Reshaping a minibinder against a Moraxellaceae TPR protein

The surface this binder covers runs across the helices and connecting loops of a TPR repeat protein from Moraxellaceae. It mixes aromatic rings with glutamines, asparagines and acidic side chains, and extends toward a hydrophobic stretch near the target's N-terminus.

Target sequence: MTFPNTSIIRKSTIFLAAAMLSFSAMAADFDQTQRLANQGDVDSQFNLGLMYSQGEGVRQDYSKARQWYEKAANQGSAEAQANLGYIYQYGEGVRQDYAKAREWYTKSANQGIAEAQFNLGVMYSQGEGVRQNRAIAKEWFGKACDNGDQGGCDNYRMLNQR

The binder has 66 residues, with an extended opening loop followed by three helices.

Starting binder sequence: MRPKIFISRRFAVRIAEAFLEYVEENGADELDEEELEAVAEFVARRLDVDLETIRRALERMLEALQ

The two are predicted to dock like this:
């Protein structure tokens, strides 16, 4: 007789199912991605940055990841701009630089990327590279919430209760 | 507050597969914070990826499932 443990089973099943649904896109080939990135394809430049950052088909290399993200970000990739913001905020393969983090996050956030809007909210709420400002943080969290980021909604609500 | 980063769908799949291996080997289907850290350490070694990168990816993936 099988004893159902619904919460445990759903957690593991959901985790695997979410990952498999995310895999519905064709698997990226490192050589093909590198070729297209070298030809200037912005999505391939961003994906190559991800590959180096995550050790996908190549040994993990934060410095190369940043270089490819910069190429994509300079071509307007909002996702690459967001990841550059993160890289400079935490010093991932570079010296930490909150001013650069804010610049890259702002470019991404102005393109409507909820994750970058959320991350700007975090920076202003914690005073990272800027004077702490709860009103500005609340505005950024509100924008992230409007763009579907639940963490933005939660933080907007929390700051609003003061 | 947890800042957010984009990760690839392929990387998410690799992490999920390694997570399944951990569960099968250790029988731990329920995760508290301590067990999640053990998962992160296992996945980092299994994929040969920096532990902090795995921690961030796991947090991102778990948030996406809410």
């Amino acid at each position: 007789m099988t004893f159902p443990n619904t919460s445990i089973i759903r957690k593991s099943t959901i985790f695997l199912a979410a990952a498999m649904l995310s895999f519905s896109a064709m698997a990226a080939d490192f050589d093909q991605t590198q070729r297209l990135a070298n030809q200037g394809d912005v999505d391939s430049q961003f994906n190559l940055g991800l590959m180096y950052s995550q050790g996908e088909g190549v040994r993990q290399d934060y410095s190369k990841a940043r270089q490819w993200y910069e190429k994509a970000a300079n071509q307007g990739s909002a996702e690459a701009q967001a990841n550059l913001g993160y890289i400079y905020q935490y010093g991932e393969g570079v010296r930490q630089d909150y001013a650069k983090a804010r610049e890259w996050y702002t470019k991404s956030a102005n393109q409507g990327i909820a994750e970058a809007q959320f991350n700007l909210g975090v920076m202003y709420s914690q005073g990272e590279g800027v004077r702490q400002n709860r009103a500005i943080a609340k505005e950024w969290f509100g924008k992230a919430c409007d763009n579907g980021d639940q963490g933005g909604c939660d933080n907007y609500r929390m700051l609003n209760q003061r | 507050m947890r800042p957010k980063i984009f990760i690839s769908r392929r990387f998410a799949v690799r992490i999920a597969e390694a997570f399944l291996e951990y569960v099968e080997e250790n029988g731990a289907d329920e995760l508290d914070e301590e067990e999640l850290e053990a998962v992160a350490e296992f996945v980092a070694r299994r994929l040969d990826v920096d532990l902090e990168t795995i921690r961030r990816a796991l947090e991102r993936m778990l948030e996406a499932l809410q």

Every structure and every shift in binding described here is a computed prediction, unconfirmed by experiment. Each design mutates the template, meaning the best binder so far, and is compared with it. The starting sequence is the first template.

1. Arg10Phe with Leu31Phe ranks higher than the start. In the binder's first helix, Arg10 lies against the target's Ala28 and Glu56, and the new ring lies against Ala27 and Glu56. In the following loop, Leu31 has no lasting contact, whereas Phe31 meets the target's Lys11 and Ile14 and forms a backbone hydrogen bond with its Ile9. Either ring could help by covering nonpolar surface. Both enter the template.

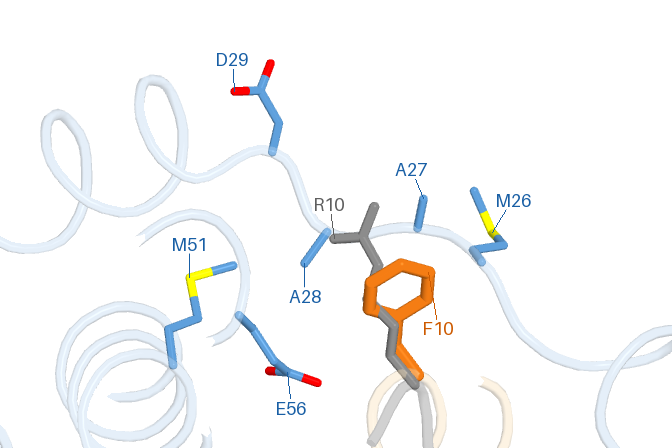
Arg10Phe near the target's Ala27, Ala28 and Glu56, with the old side chain in gray, the new one in orange and target residues in blue. Dashes in these pictures mark polar contacts in a single prediction; the text goes by what most predictions agree on, which may be fewer bonds.

2. Phe6Ile, in the opening loop, gives a better predicted binder and is kept. Phe6 rests on the target's Glu79, Ala82, Asn83, Ile113 and Glu115. Isoleucine retains the packing with the glutamates and the backbone hydrogen bond to Asn83, while giving up the rest. Touching less is no handicap here, perhaps because a compact, branched side chain suits the extended backbone better than a ring.

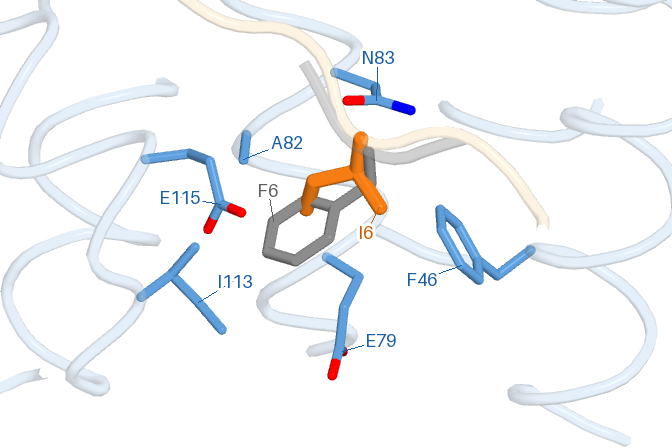
Phe6Ile among the target's Phe46, Glu79, Ala82, Asn83, Ile113 and Glu115.

3. Lys4Arg and Leu20Asn together rank level with the template, which stays as it is. Like lysine, Arg4 in the opening loop forms a salt bridge with the target's Asp149, lies along Glu115 and Phe118, and bonds through its backbone to Asn119. In the first helix, Leu20 touches the target's Ile14, Phe15 and Ala18, but the polar Asn20 keeps only Phe15. That lost packing brings no visible net cost.

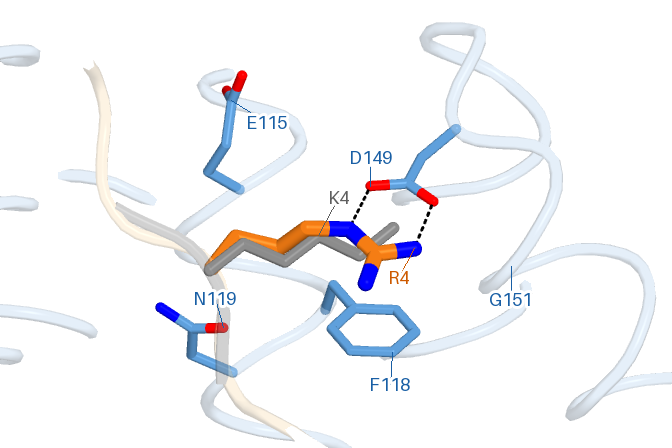
Lys4Arg beside the target's Glu115, Phe118, Asn119 and Asp149.

4. Ile5Pro, Phe31Val and Val49Leu rank far lower and are dropped. The variant cannot be placed reliably on the target, so only the old contacts offer clues. The binder's Ile5 sits on the target's Asn83 and Tyr86, its Phe31 on Ile9, and its Val49 grazes Gln54 and Gln60. Proline could distort the opening loop, but the three effects cannot be separated.

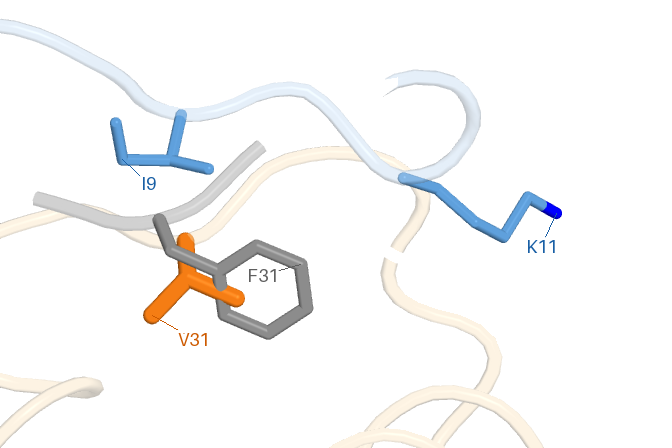
Phe31Val, overlaid on the template's pose, near the target's Ile9 and Lys11.

5. Ala16Ile makes no appreciable difference in silico and is not adopted. This first-helix position touches the target's Ala18 with either side chain. Elsewhere, the binder's Leu20 loses Ala18 and its Gln66 picks up the target's Ile9. The extra bulk seems to be accommodated without finding a new partner.

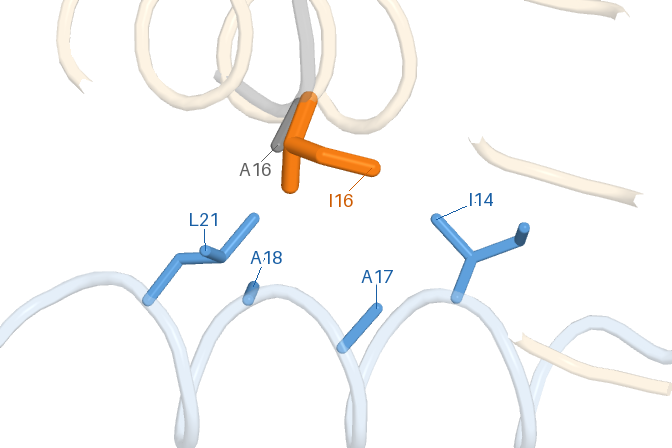
Ala16Ile facing the target's Ile14, Ala17, Ala18 and Leu21.

6. With Val49Thr and Arg60Ser, the design underperforms badly in silico and is discarded. Its position on the target is uncertain. In the template, Arg60 on the third helix forms a salt bridge with the target's Glu115, which serine cannot reproduce. Val49, in the loop before that helix, only brushes the target, though a polar replacement might unsettle the binder's own fold. Neither mutation is tested alone.

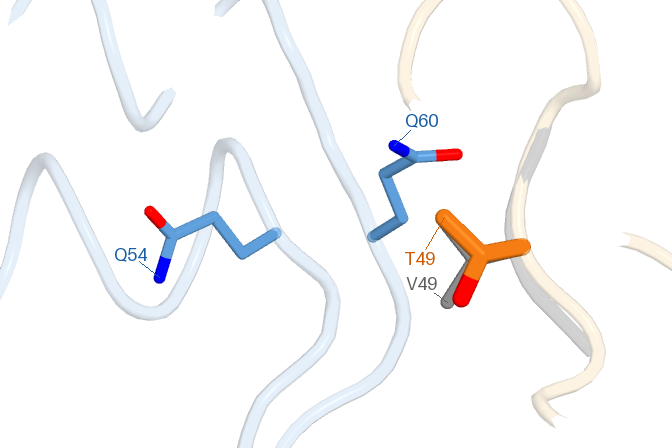
Val49Thr near the target's Gln54 and Gln60.

7. Ser8Thr, Phe11Lys and Glu34Met yield a much poorer predicted binder, with no dependable binding mode, and the template stands. The binder's Ser8 hydrogen-bonds to the target's Gln54 through both backbone and side chain. Phe11, early in the first helix, covers the target's Gln54 and Glu56 and makes a backbone hydrogen bond to the latter. Glu34, in the second helix, has no regular partner, so suspicion falls mainly on the other two mutations.

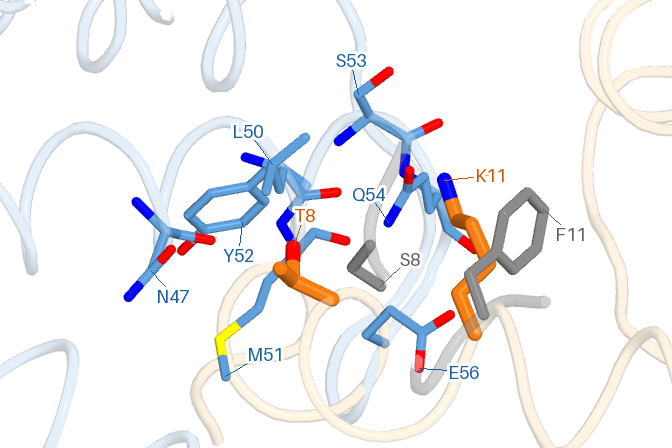
Ser8Thr and Phe11Lys, overlaid on the template's pose, by the target's Leu50, Ser53, Gln54 and Glu56.

8. Leu36Met leaves the ranking essentially unchanged and is not carried forward. From the second helix, leucine touches the target's Phe3 and Thr6, while methionine touches Phe3 and Ile9. One hydrophobic side chain appears to serve about as well as the other against the target's N-terminal stretch.

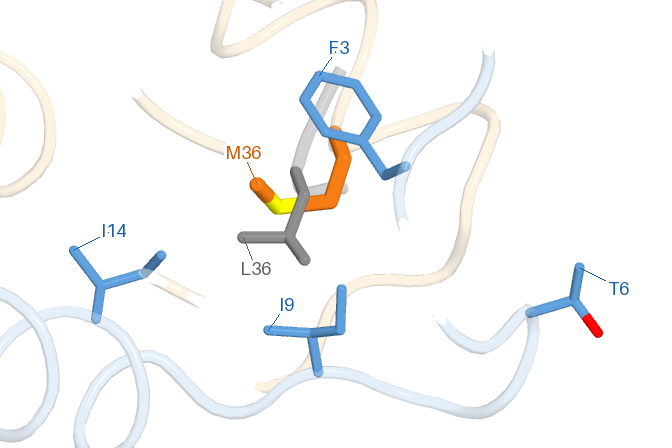
Leu36Met with the target's Phe3, Thr6, Ile9 and Ile14.

9. Phe11Gln on its own ranks far below the template and is set aside. This single change is enough to leave the complex without a trustworthy model. Glutamine could in principle hydrogen-bond with the target's Gln54 and Glu56, but it lacks the broad, flat face that phenylalanine lays over them. The likely lesson is that even polar residues can be better covered by a ring than paired with another polar group.

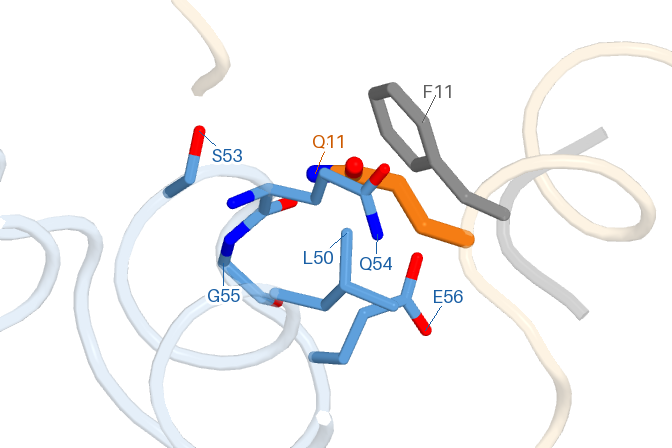
Phe11Gln, overlaid on the template's pose, next to the target's Leu50, Gln54, Gly55 and Glu56.

10. Ala16Val plus Val23Ile is neither a better nor a poorer predicted binder, so the template remains. Both positions are in the first helix. Val16 adds the target's Leu21 to the existing Ala18 contact, and Ile23 adds its Ile14 to Lys11, while the binder's Leu20 slips off Ala18. As in design 5, more hydrophobic bulk along this face earns nothing.

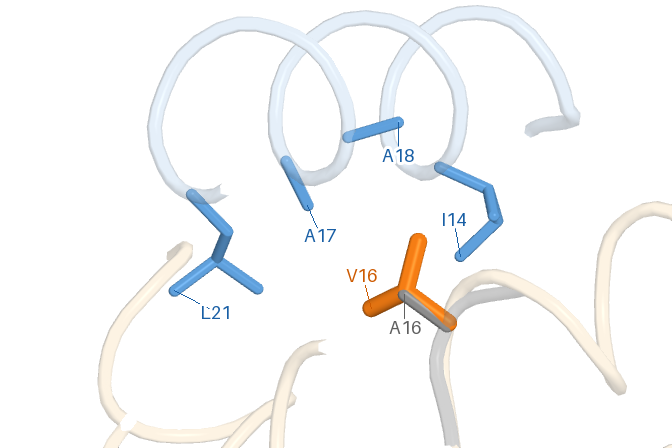
Ala16Val opposite the target's Ile14, Ala17, Ala18 and Leu21.

11. Glu37Asn, Asp50Leu and Arg60Tyr underperform in silico and are left behind. Just before the third helix, Leu50 keeps the backbone hydrogen bond to the target's Gln60, but only packs against Tyr62, where aspartate made a hydrogen bond. Tyr60 turns the salt bridge with the target's Glu115 into a hydrogen bond, and Asn37 loses a faint touch on its Thr2 and Phe3. Weaker polar pairing may explain the drop, though no single mutation can be blamed.

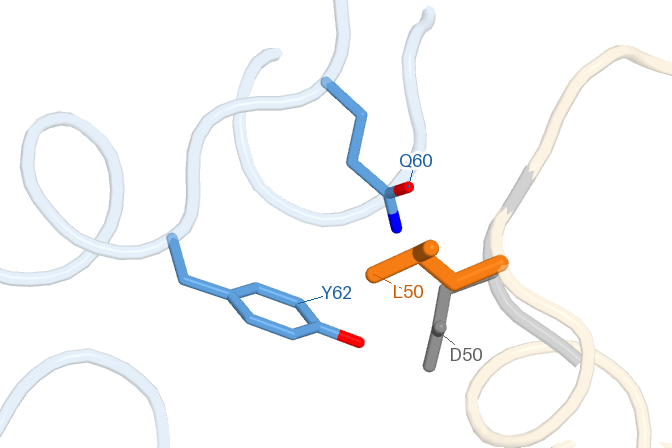
Asp50Leu alongside the target's Gln60 and Tyr62.

12. Phe31Val returns with Thr53Ser, and the pair ranks much lower, with no credible placement on the target. Neither is retained. The template's Phe31 lies on the target's Ile9, and Thr53 in the third helix hydrogen-bonds to its Gln60 and Tyr62. Serine keeps the hydroxyl but lacks the methyl that may help orient it. Val31 has now appeared in two steep declines, though always in company.

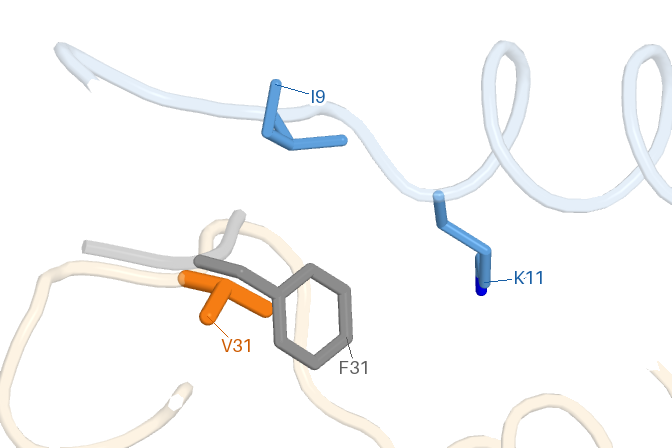
Phe31Val, overlaid on the template's pose, beside the target's Ile9 and Lys11.

13. Phe11Met with Glu59Met is a far poorer predicted binder and is rejected. Again the modelled arrangement is unreliable. Glu59, in the third helix, has only been resting on the target's Phe3, while Phe11 covers its Gln54 and Glu56. Given design 9, position 11 is the likelier cause, which would mean that hydrophobicity alone cannot replace the ring.

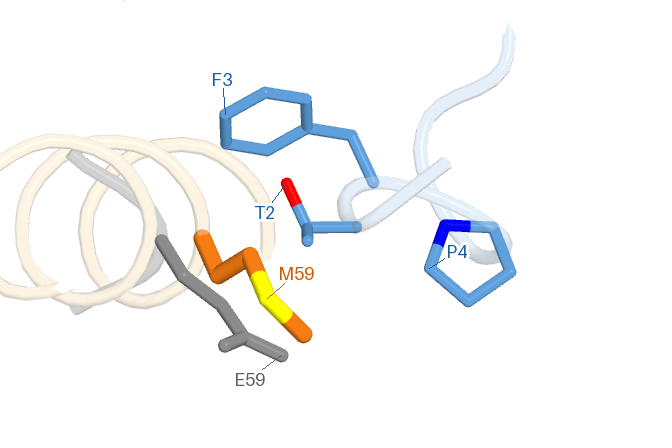
Glu59Met, overlaid on the template's pose, near the target's Thr2, Phe3 and Pro4.

14. Arg9Glu and Arg56Val outperform the template by a wide margin in silico and are both carried forward. Position 9, in the first helix, only skims the target's Ala25 before and after. On the third helix, Val56 still rests on the target's Tyr86 but gives up arginine's hydrogen bond to it and the salt bridge with Glu92. Meanwhile the binder's Ile6 gains a backbone hydrogen bond to the target's Gln54, Ile7 settles against the same residue, and Asp50 gains a hydrogen bond to Gln60. The binder may seat better without one or both long arginines, but the credit cannot be divided.

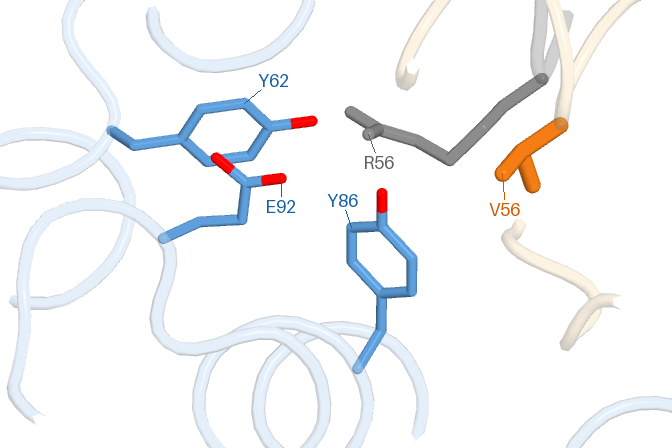
Arg56Val with the target's Tyr62, Tyr86 and Glu92.

15. Lys4Arg, Val13Ala and Arg60Gln rank higher still, and all three join the template. Arg4 preserves the salt bridge to the target's Asp149, and Ala13 in the first helix touches its Leu21 just as valine did. Gln60 on the binder has no lasting contact, abandoning the salt bridges that arginine had been making with the target's Glu115 and Asp149. The contacts do not explain the gain. They do show that those bridges are dispensable here, a caution against blaming design 6 on their loss alone.

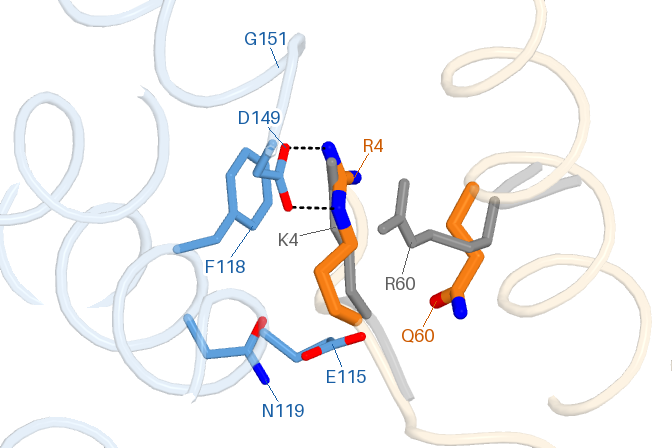
Lys4Arg and Arg60Gln around the target's Glu115, Phe118, Asn119 and Asp149.

16. Ile5Val, Arg14Leu and Phe31Ser underperform sharply in silico and are not kept. Val5 still meets the target's Tyr86, and position 31 now has no persistent contact with either side chain. Leu14, in the first helix, loses arginine's hydrogen bond to the backbone of the target's Gly55. The contacts that the binder's Ile6, Ile7 and Asp50 gained in design 14 also disappear, although Ser8 and Asp50 find other hydrogen bonds. Arg14 may help hold the binder in register, but it is not tested alone.

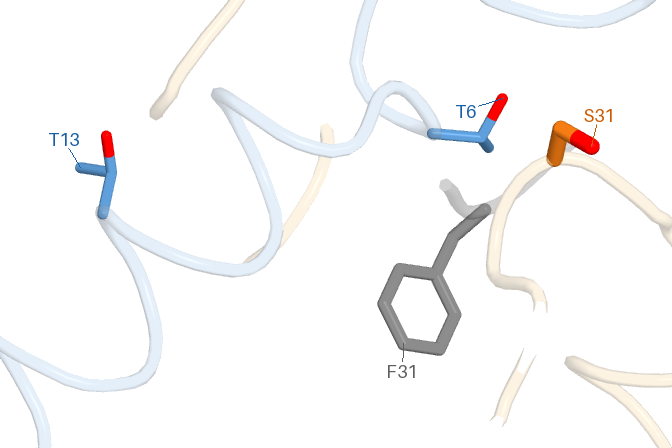
Phe31Ser near the target's Thr6 and Thr13.

17. Phe11His with Asp29Leu ranks far lower, leaving the template unchanged and the variant's placement in doubt. Asp29, in the loop after the first helix, only grazes the target's Ile9 and Arg10, whereas Phe11 lies on its Gln54 and bonds through the backbone to Glu56. Histidine offers a ring, but a smaller and more polar one. The result fits the other substitutions at position 11, though Leu29 may contribute.

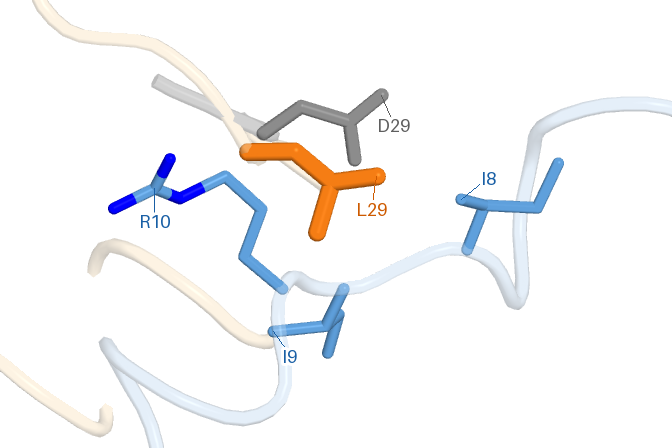
Asp29Leu, overlaid on the template's pose, by the target's Ile8, Ile9 and Arg10.

The best binder overall is design 15, which ranks far above the start and has a confidently modelled interface. It carries Lys4Arg, Phe6Ile, Arg9Glu, Arg10Phe, Val13Ala, Leu31Phe, Arg56Val and Arg60Gln.

Final binder sequence: MRPRIIISEFFAARIAEAFLEYVEENGADEFDEEELEAVAEFVARRLDVDLETIRVALEQMLEALQ

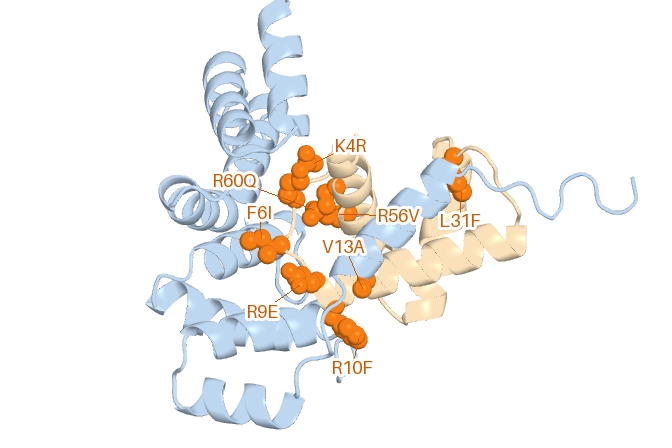
The whole final complex, with the target in pale blue, the binder in pale orange and side chains that differ from the start as orange spheres.

The predictions favor an extended opening loop whose backbone hydrogen-bonds to the target's Gln54, Asn83 and Asn119. Along it, the binder has a positive side chain at position 4 for the target's Asp149, nonpolar residues at 3 and 5 against Tyr86, and isoleucine in preference to phenylalanine at 6.

In the first helix, the clearest preference is for Phe11 over the target's Gln54, since every design replacing it ranks far lower. Phe10 against the target's Ala27 and Glu56, and Arg14 reaching its Gly55, are supported only by combined mutations. The same goes for the binder's polar Asp50 and Thr53 at the target's Gln60 and Tyr62, and its compact Val56 on Tyr86.

The predictions argue against replacing Phe11 and, less firmly, against shrinking Phe31 or altering Ile5 and Val49. They offer no reward for added bulk at binder positions 16 and 23 or methionine at 36. Nor do they favor pairing every acid on the target, as the best design does without the salt bridges from positions 56 and 60.